# Mutational analysis of a minibinder against toxin RelG

Target, bacterial toxin RelG: MGYKVTWHETAVEDLRRLDEAGAREFVDKVDDHLSEDPLALGKPLKGIFRGLFRYRCGDYRVIYSIDRQEERLVVLTVGHGKEVYRKPG

Starting binder: MSEEEYERIVRNLAEKQENLEFLFRNERFREIFQYYIDYFDNTDDDDAFARFAMVVLKALRVYVKTGDEKKALEAFFKNLEKFEKETFQ

This is the structural model for those sequences.
Amino acid sequence: MGYKVTWHETAVEDLRRLDEAGAREFVDKVDDHLSEDPLALGKPLKGIFRGLFRYRCGDYRVIYSIDRQEERLVVLTVGHGKEVYRKPG
Amino acid sequence: MSEEEYERIVRNLAEKQENLEFLFRNERFREIFQYYIDYFDNTDDDDAFARFAMVVLKALRVYVKTGDEKKALEAFFKNLEKFEKETFQ
């Protein structure tokens, strides 16, 4: 029995911004695979971001948190490698 | 309360991811956060990571002091610009 996946409204906003064709396959991977063992399949963030995890499949990536007592994983944001972020200088 | 005690309290609050949730409600923050988490995952630069984490901590500090999400986000973007100039110039 795996974790229940909650897609936070912010992650849903991110998904609507991204390419829908590839996004569906990635969402299924999170819902069906990451959920089975999110502590082992994801990687924890370090330092002050302890408690957050990341998971990458292809060009897609999520940052999520885990509630072990409720056996719930909450996806906070979805990113994609083709997204443009303005970096100064 | 001493400056050191205050900083320790803010750091402890950041380690509880719900205290960072207001930042994730901002789409631009989510894009930047995803970018830098991916960047540091591919770059072995612990000093730059610590400086980026400090940008987030300063925003949390403003939020703790003021209760004002907008002021905290303004602090994040201002200090991010400074971090980027110092790190990539």
């Amino acid at each position: 029995m795996g974790y229940k996946v909650t897609w936070h409204e912010t992650a849903v906003e991110d998904l609507r911004r991204l390419d829908e064709a590839g996004a569906r396959e990635f969402v299924d991977k999170v819902d069906d695979h990451l959920s089975e063992d999110p502590l082992a399949l994801g990687k924890p963030l370090k330092g002050i971001f302890r408690g957050l995890f990341r998971y990458r499949c292809g060009d897609y990536r999520v940052i999520y948190s885990i509630d072990r007592q409720e056996e719930r994983l909450v996806v906070l944001t979805v990113g994609h490698g083709k997204e443009v972020y303005r970096k100064p200088g | 309360m001493s400056e050191e005690e205050y900083e320790r309290i803010v750091r402890n609050l950041a380690e509880k991811q719900e205290n960072l949730e207001f930042l994730f409600r901002n789409e631009r923050f989510r894009e930047i956060f995803q970018y830098y988490i991916d960047y540091f995952d591919n770059t072995d630069d612990d000093d730059a990571f610590a400086r980026f984490a400090m940008v987030v901590l300063k925003a949390l500090r403003v939020y703790v002091k003021t209760g004002d999400e907008k002021k905290a986000l303004e602090a994040f973007f201002k200090n991010l610009e400074k971090f980027e100039k110092e790190t990539f110039q």

All structures and binding outcomes described here are computational predictions, not measurements.

## Round 1

Mutating Gln34 to Asn, Asp38 to Glu and Leu80 to Phe diminishes predicted binding relative to the starting binder. Gln34 lies against target Ile63, Thr77 and Gly79, whereas the shorter Asn only hydrogen-bonds to Thr77. Glu38 keeps the salt bridges to target Arg56 and Arg61, and Phe80 reaches target Tyr85, so lost packing at position 34 is a plausible cause.

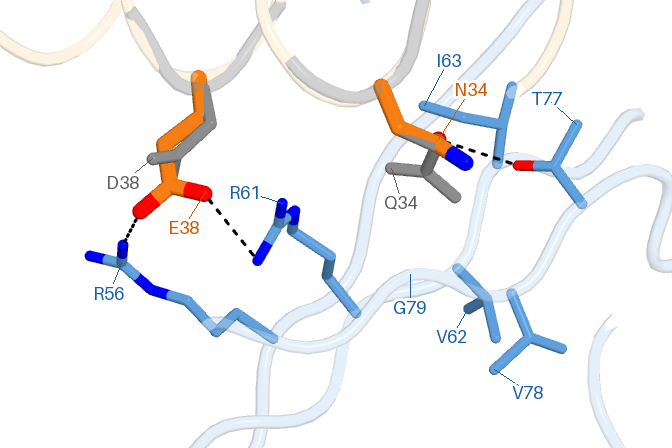
Gln34 to Asn and Asp38 to Glu (old side chains gray, new orange), with target Arg56, Arg61, Ile63 and Thr77 (blue). Only one of the repeated predictions is pictured each time, with dashes for its possible hydrogen bonds; the text goes by what most predictions agree on, which may be fewer bonds.

## Round 2

Introducing Ile37 to Val, Phe52 to Tyr and Leu57 to Phe lowers predicted affinity. The smaller Val37 keeps target Leu45 but trades Ile63 for Arg54, possibly leaving hydrophobic surface less covered. Positions 52 and 57 still meet target Phe49 and Ile48, respectively.

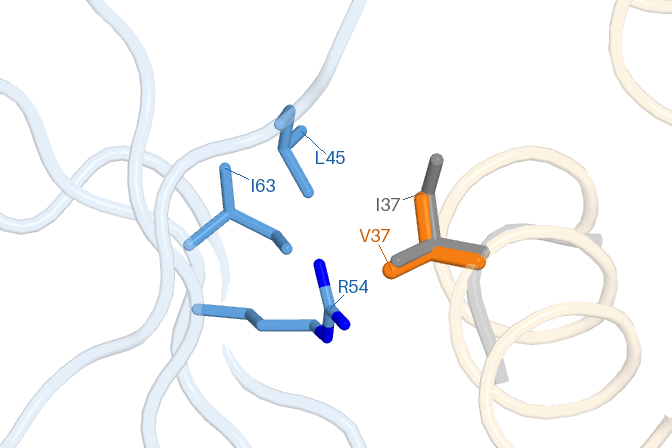
Ile37 to Val, with target Leu45, Arg54 and Ile63.

## Round 3

Changing Glu15 to Gly, Ile32 to Ala and Ala53 to Glu is expected to make a stronger binder, and all three mutations are carried forward. Ala53 touches target Ile48 and Phe49; Glu53 gives up Phe49 but hydrogen-bonds to the Ile48 backbone, which may anchor that loop. Gly15 loses most contact with Ile48, and Ala32 still meets target Tyr85. Their individual contributions are unresolved.

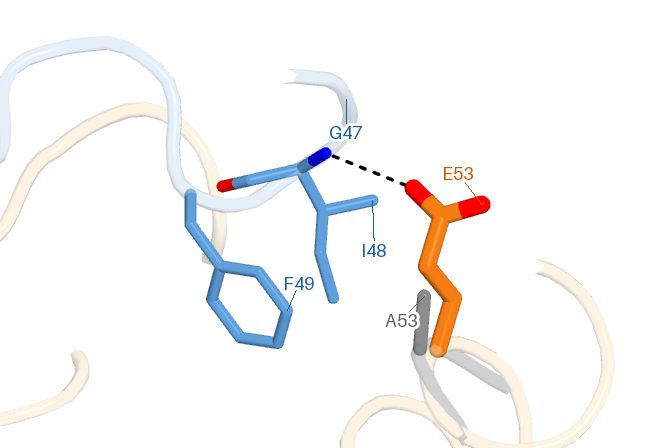
Ala53 to Glu, with target Gly47, Ile48 and Phe49.

## Round 4

In the modelled complex, the variant with Arg25 to Glu, Arg30 to Gln and Asp41 to Ser binds far less favorably than the parent sequence. Hydrogen bonds replace the salt bridges from Arg30 to target Glu13 and Asp14, and from Asp41 to target Lys43 and Arg54. Glu25 also approaches target Glu9, a like charge. Each mutation appears to worsen the charge match.

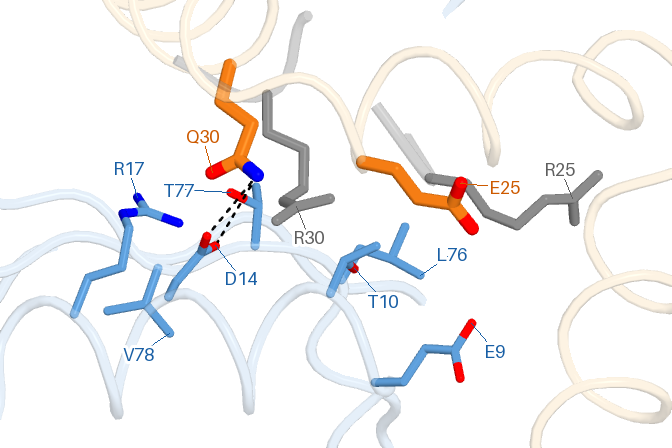
Arg30 to Gln and Arg25 to Glu, with target Glu9, Thr10, Asp14 and Thr77.

## Round 5

Against the parent sequence, Arg30 to Gln, Asp38 to Glu and Asn42 to Asp confer diminished predicted binding. Neutral Gln30 hydrogen-bonds to target Thr77 but cannot form arginine's salt bridges to Glu13 and Asp14, a likely cost. Glu38 retains its arginine partners, and position 42 makes little contact before or after.

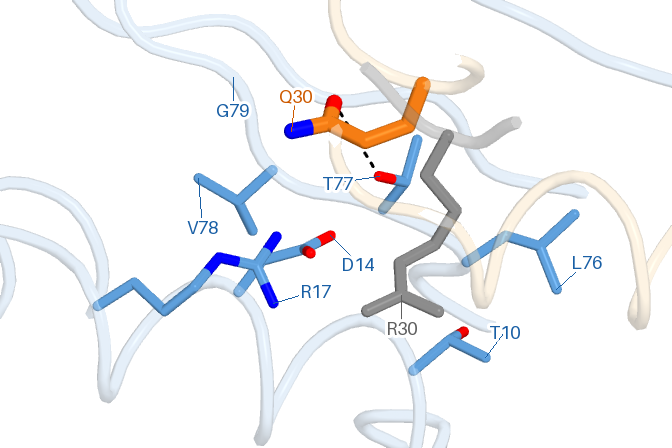
Arg30 to Gln, with target Thr10, Asp14 and Thr77.

## Round 6

Introducing Glu21 to Ala, Glu31 to Gln and Tyr35 to Leu keeps predicted affinity about level, and the parent sequence stays. Gln31 loses a salt bridge to target Arg17 but turns a like-charge approach to target Glu83 into a hydrogen bond, perhaps an even trade. Leu35 still rests on target Tyr85, and Glu21 has little contact to lose.

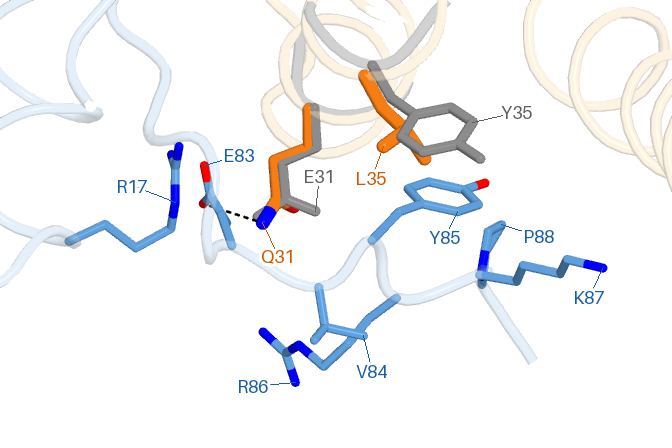
Glu31 to Gln and Tyr35 to Leu, with target Arg17, Glu83 and Tyr85.

## Round 7

Changing Arg30 to Gln, Asp38 to Glu and Asp41 to Gln is expected to leave a much weaker binder. The pairing with target Glu13 and Asp14 again disappears, and Gln41 offers only a hydrogen bond to target Arg54, although Glu38 now bridges to that arginine. The larger drop than in round 5 suggests that the charge at position 41 matters.

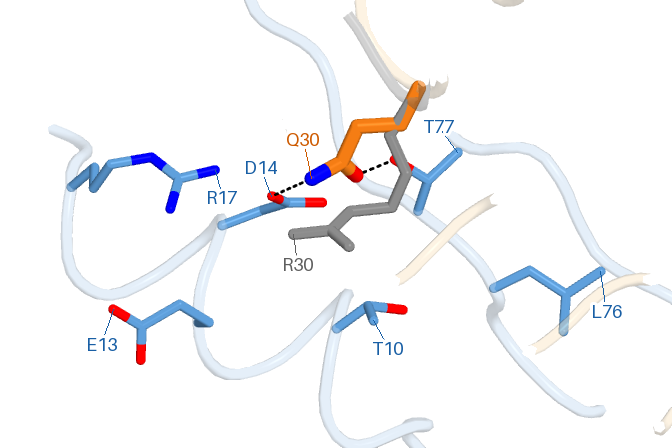
Arg30 to Gln, with target Glu13, Asp14 and Thr77.

## Round 8

The variant with Asn19 to Gly, Glu31 to Lys and Ile37 to Met is computed to bind more favorably and becomes the parent sequence. The longer, flexible Met37 reaches target Phe49 as well as Leu45. Gly19 makes no lasting contact, but nearby Gly15 gains a backbone hydrogen bond to target Ile48, and binder Gln17 bonds to target Ser65. These gains may outweigh Lys31 exchanging a salt bridge with target Arg17 for a like-charge contact.

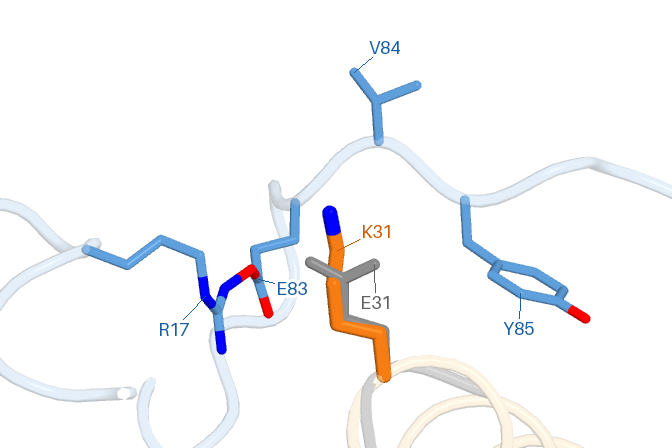
Glu31 to Lys, with target Arg17 and Glu83.

## Round 9

Lys16 to Ser, Gln17 to Arg and Glu27 to Lys confer essentially no change in predicted binding and are not retained. The binder's new Arg17 preserves glutamine's contacts with target Ser65, Val74 and Leu76, and position 16 stays peripheral. Position 27 loses its salt bridge to target Arg17, which appears dispensable here.

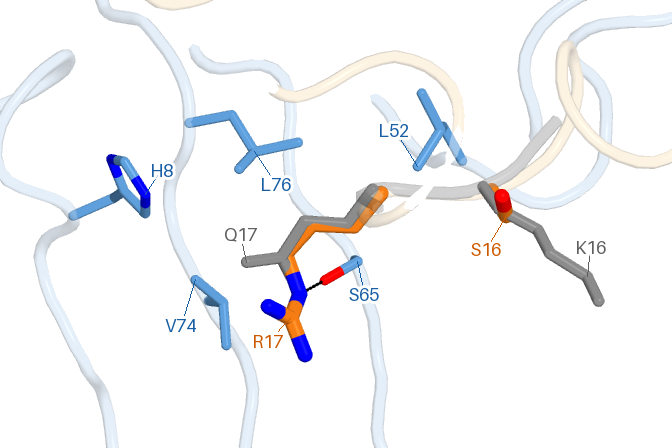
Gln17 to Arg and Lys16 to Ser, with target Leu52, Ser65, Val74 and Leu76.

## Round 10

Introducing Lys16 to Ser and Leu20 to Met raises predicted affinity, and both are kept. Leu20 only grazes target Leu52, whereas the unbranched Met20 settles against the ring of target Phe49. Ser16 remains marginal and also occurs in the neutral round 9, so added hydrophobic packing is the likelier explanation, although Met20 is not tested alone.

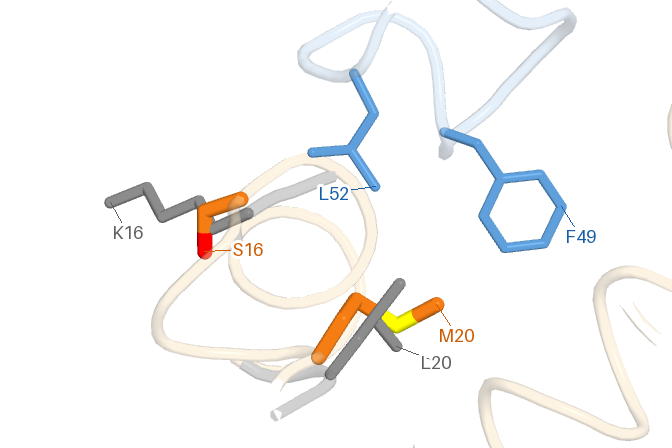
Leu20 to Met and Lys16 to Ser, with target Phe49 and Leu52.

## Round 11

Changing Arg30 to Gln and Ala32 to Tyr is predicted to leave a far weaker binder. Gln30 hydrogen-bonds to target Asp14, but the ionic pairing with that acidic helix is gone. The bulky Tyr32 engages target Pro88 in place of Tyr85, a shift that either fails to compensate or adds to the loss.

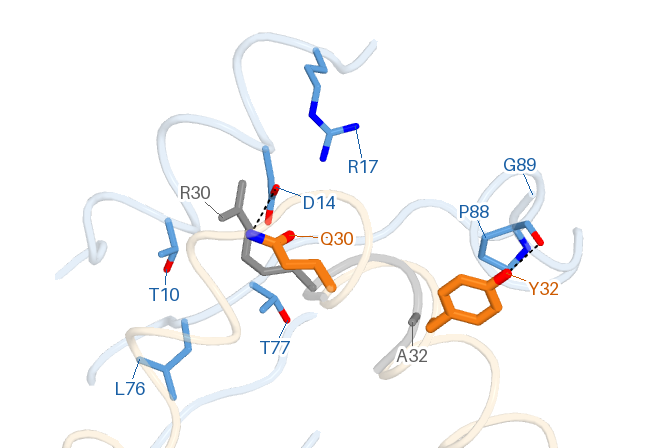
Arg30 to Gln and Ala32 to Tyr, with target Asp14, Thr77 and Pro88.

## Round 12

In the modelled complex, the variant with Gln17 to Tyr, Gln34 to Val and Glu84 to Lys binds less favorably. Val34 still touches target Ile63 and Thr77 but has no side-chain amide to bond with the Thr77 backbone. Lys84 loses the hydrogen bond to target Tyr85, and Tyr17 bonds to target His8 instead of Ser65. Together with round 1, this suggests that position 34 needs glutamine's length and polarity.

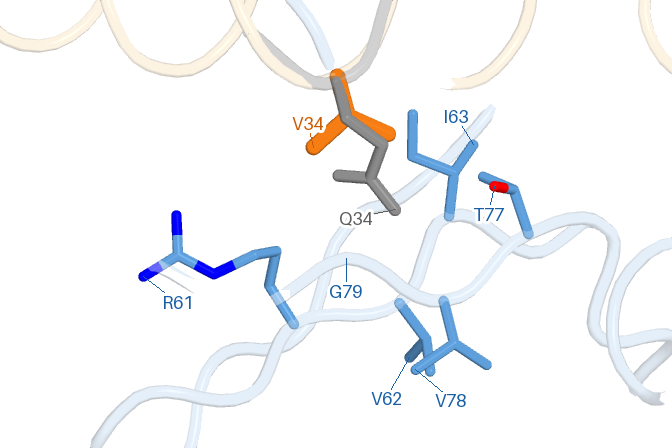
Gln34 to Val, with target Arg61, Ile63, Thr77 and Gly79.

## Round 13

Phe24 to Met, Phe52 to Tyr and Glu84 to Arg confer no appreciable change in predicted binding, so the parent sequence stands. Tyr52 stays on target Phe49, and Arg84 bonds to the backbone of target Pro88 instead of Tyr85. Met24 largely loses the packing on target Leu52, Leu76 and Thr77; the contacts do not explain why this is tolerated.

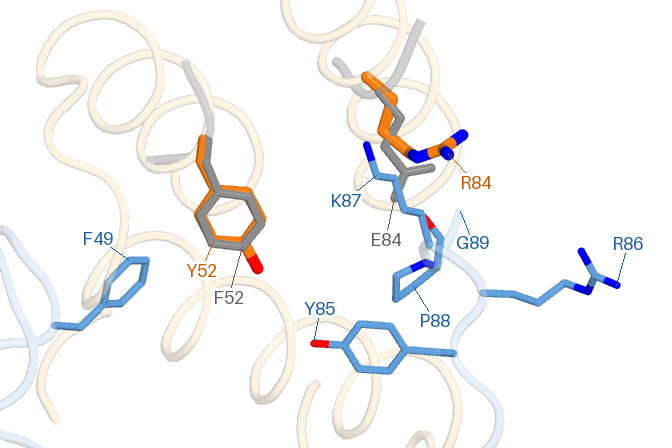
Glu84 to Arg and Phe52 to Tyr, with target Phe49, Tyr85 and Pro88.

## Round 14

Introducing Tyr36 to Phe, Asp46 to Asn and Glu53 to Phe sharply lowers predicted affinity. Phe53 spreads along the target loop from Lys46 to Phe49 but cannot make glutamate's hydrogen bond to the Ile48 backbone. Since Phe36 keeps target Tyr85 and Asp46 has little contact to lose, the missing bond or the added bulk at position 53 is the probable cause.

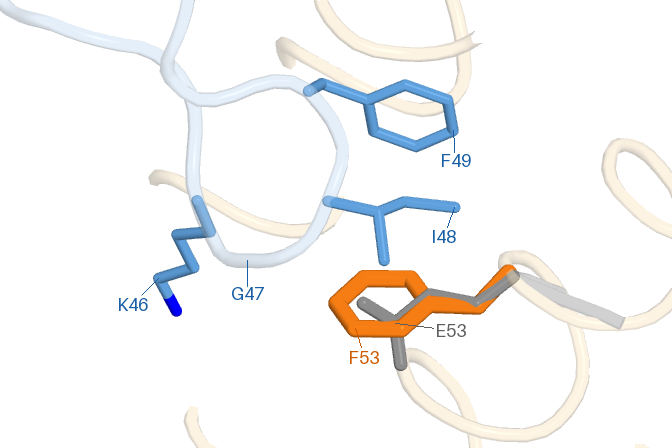
Glu53 to Phe, with target Lys46, Gly47, Ile48 and Phe49.

## Round 15

Changing Phe24 to Tyr and Phe33 to Met is expected to weaken binding. The more polar Tyr24 keeps target Leu76 but loses Leu52 and Thr77, while Met33 keeps target Phe49 and Ile63 but loses Leu45. Reduced packing at position 24 is tolerated in round 13, so the cost may lie in the new hydroxyl or in removing the Phe33 ring.

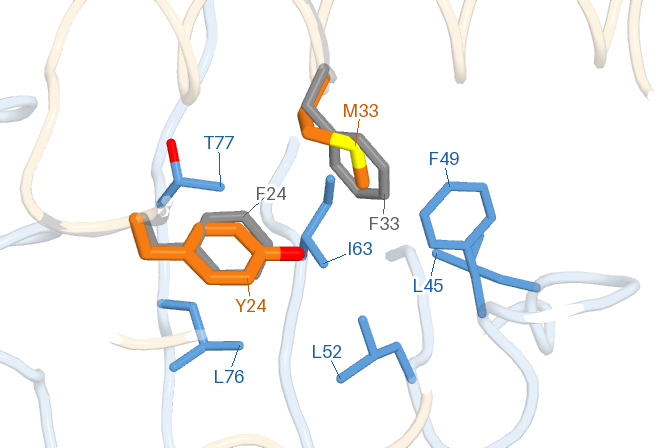
Phe24 to Tyr and Phe33 to Met, with target Leu45, Phe49, Leu52, Ile63 and Leu76.

## Round 16

The variant with Gly15 to Trp, Glu21 to Gln and Phe24 to Trp is computed to bind less favorably than the parent sequence. Trp15 loses the backbone hydrogen bond to target Ile48, perhaps because its bulk prevents a close approach. Gln21 no longer bonds to target His8, and Trp24 keeps target Leu52 and Leu76 but not Thr77.

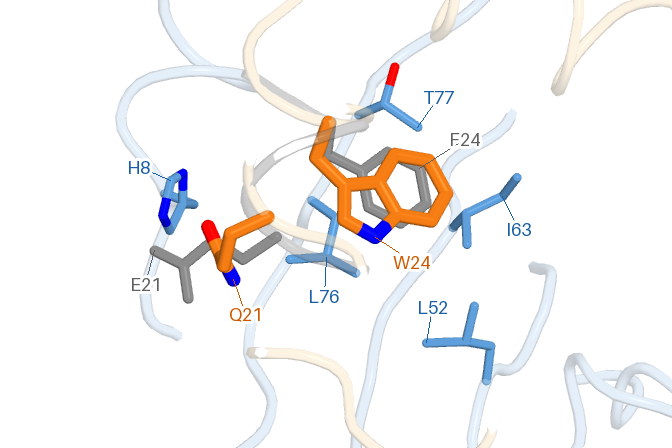
Phe24 to Trp and Glu21 to Gln, with target His8, Leu52, Leu76 and Thr77.

## Round 17

Gln17 to Arg, Glu21 to Ala and Phe33 to Arg confer greatly diminished predicted binding. The binder cannot be placed reliably, so its new contacts are unknown. The first two mutations occur in neutral rounds, which casts suspicion on Arg33: it puts a charge where phenylalanine covers the hydrophobic target residues Leu45, Phe49 and Ile63.

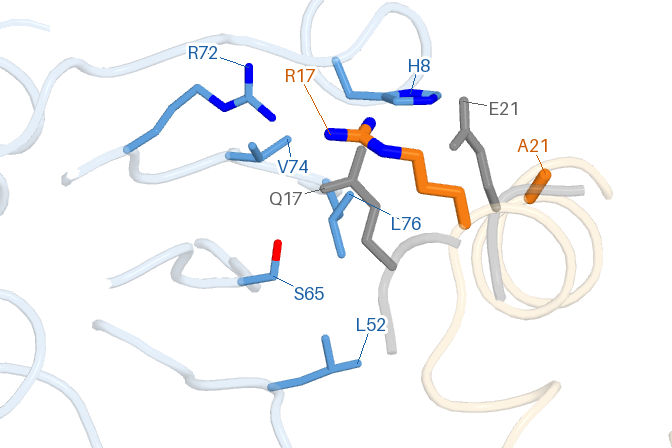
Gln17 to Arg and Glu21 to Ala, with target His8, Ser65, Val74 and Leu76.

## Round 18

Introducing Glu21 to Gln, Arg25 to Leu and Ala32 to Gly leaves predicted affinity about the same, and none is retained. Gln21 keeps the hydrogen bond to target His8. Leu25 and Gly32 largely give up packing on target Thr10 and Tyr85, respectively, suggesting that these contacts contribute little.

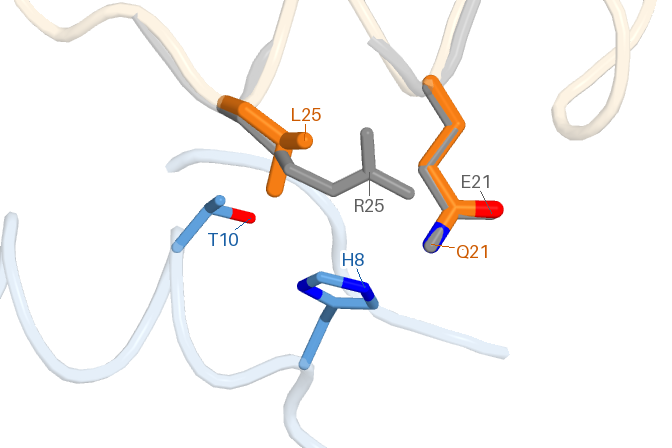
Glu21 to Gln and Arg25 to Leu, with target His8 and Thr10.

## Final design and target preferences

The best design comes from round 10 and is predicted to bind far better than the starting binder. Its new residues are Gly15, Ser16, Gly19, Met20, Lys31, Ala32, Met37 and Glu53.

Final binder: MSEEEYERIVRNLAGSQEGMEFLFRNERFRKAFQYYMDYFDNTDDDDAFARFEMVVLKALRVYVKTGDEKKALEAFFKNLEKFEKETFQ

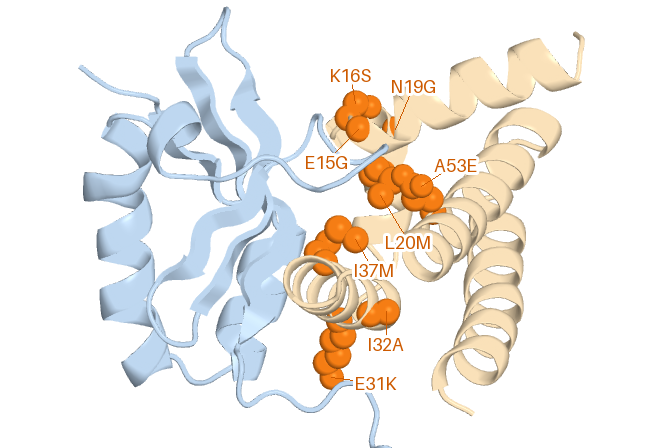
The final complex, with the target pale blue, the binder pale orange and the mutated side chains as orange spheres.

Because mutations come in groups, preferences at single positions are inferences. The predictions favor hydrophobic cover over target Leu45, Phe49 and Ile63, supplied by binder Phe33 and the long side chains of Met20 and Met37. They also favor hydrogen bonds to the target backbone: binder Gly15 and Glu53 to Ile48, and binder Gln34 to Thr77. Around this core they favor matched charges, with binder Arg30 facing target Glu13 and Asp14, and binder Asp38 and Asp41 facing the patch containing target Arg54 and Arg61.

Binder positions 21, 27 and 35 appear more permissive. The predictions disfavor neutralizing position 30 or 41, shortening 34 or 37, placing large aromatics at 15 or 53, and putting a charge at 33.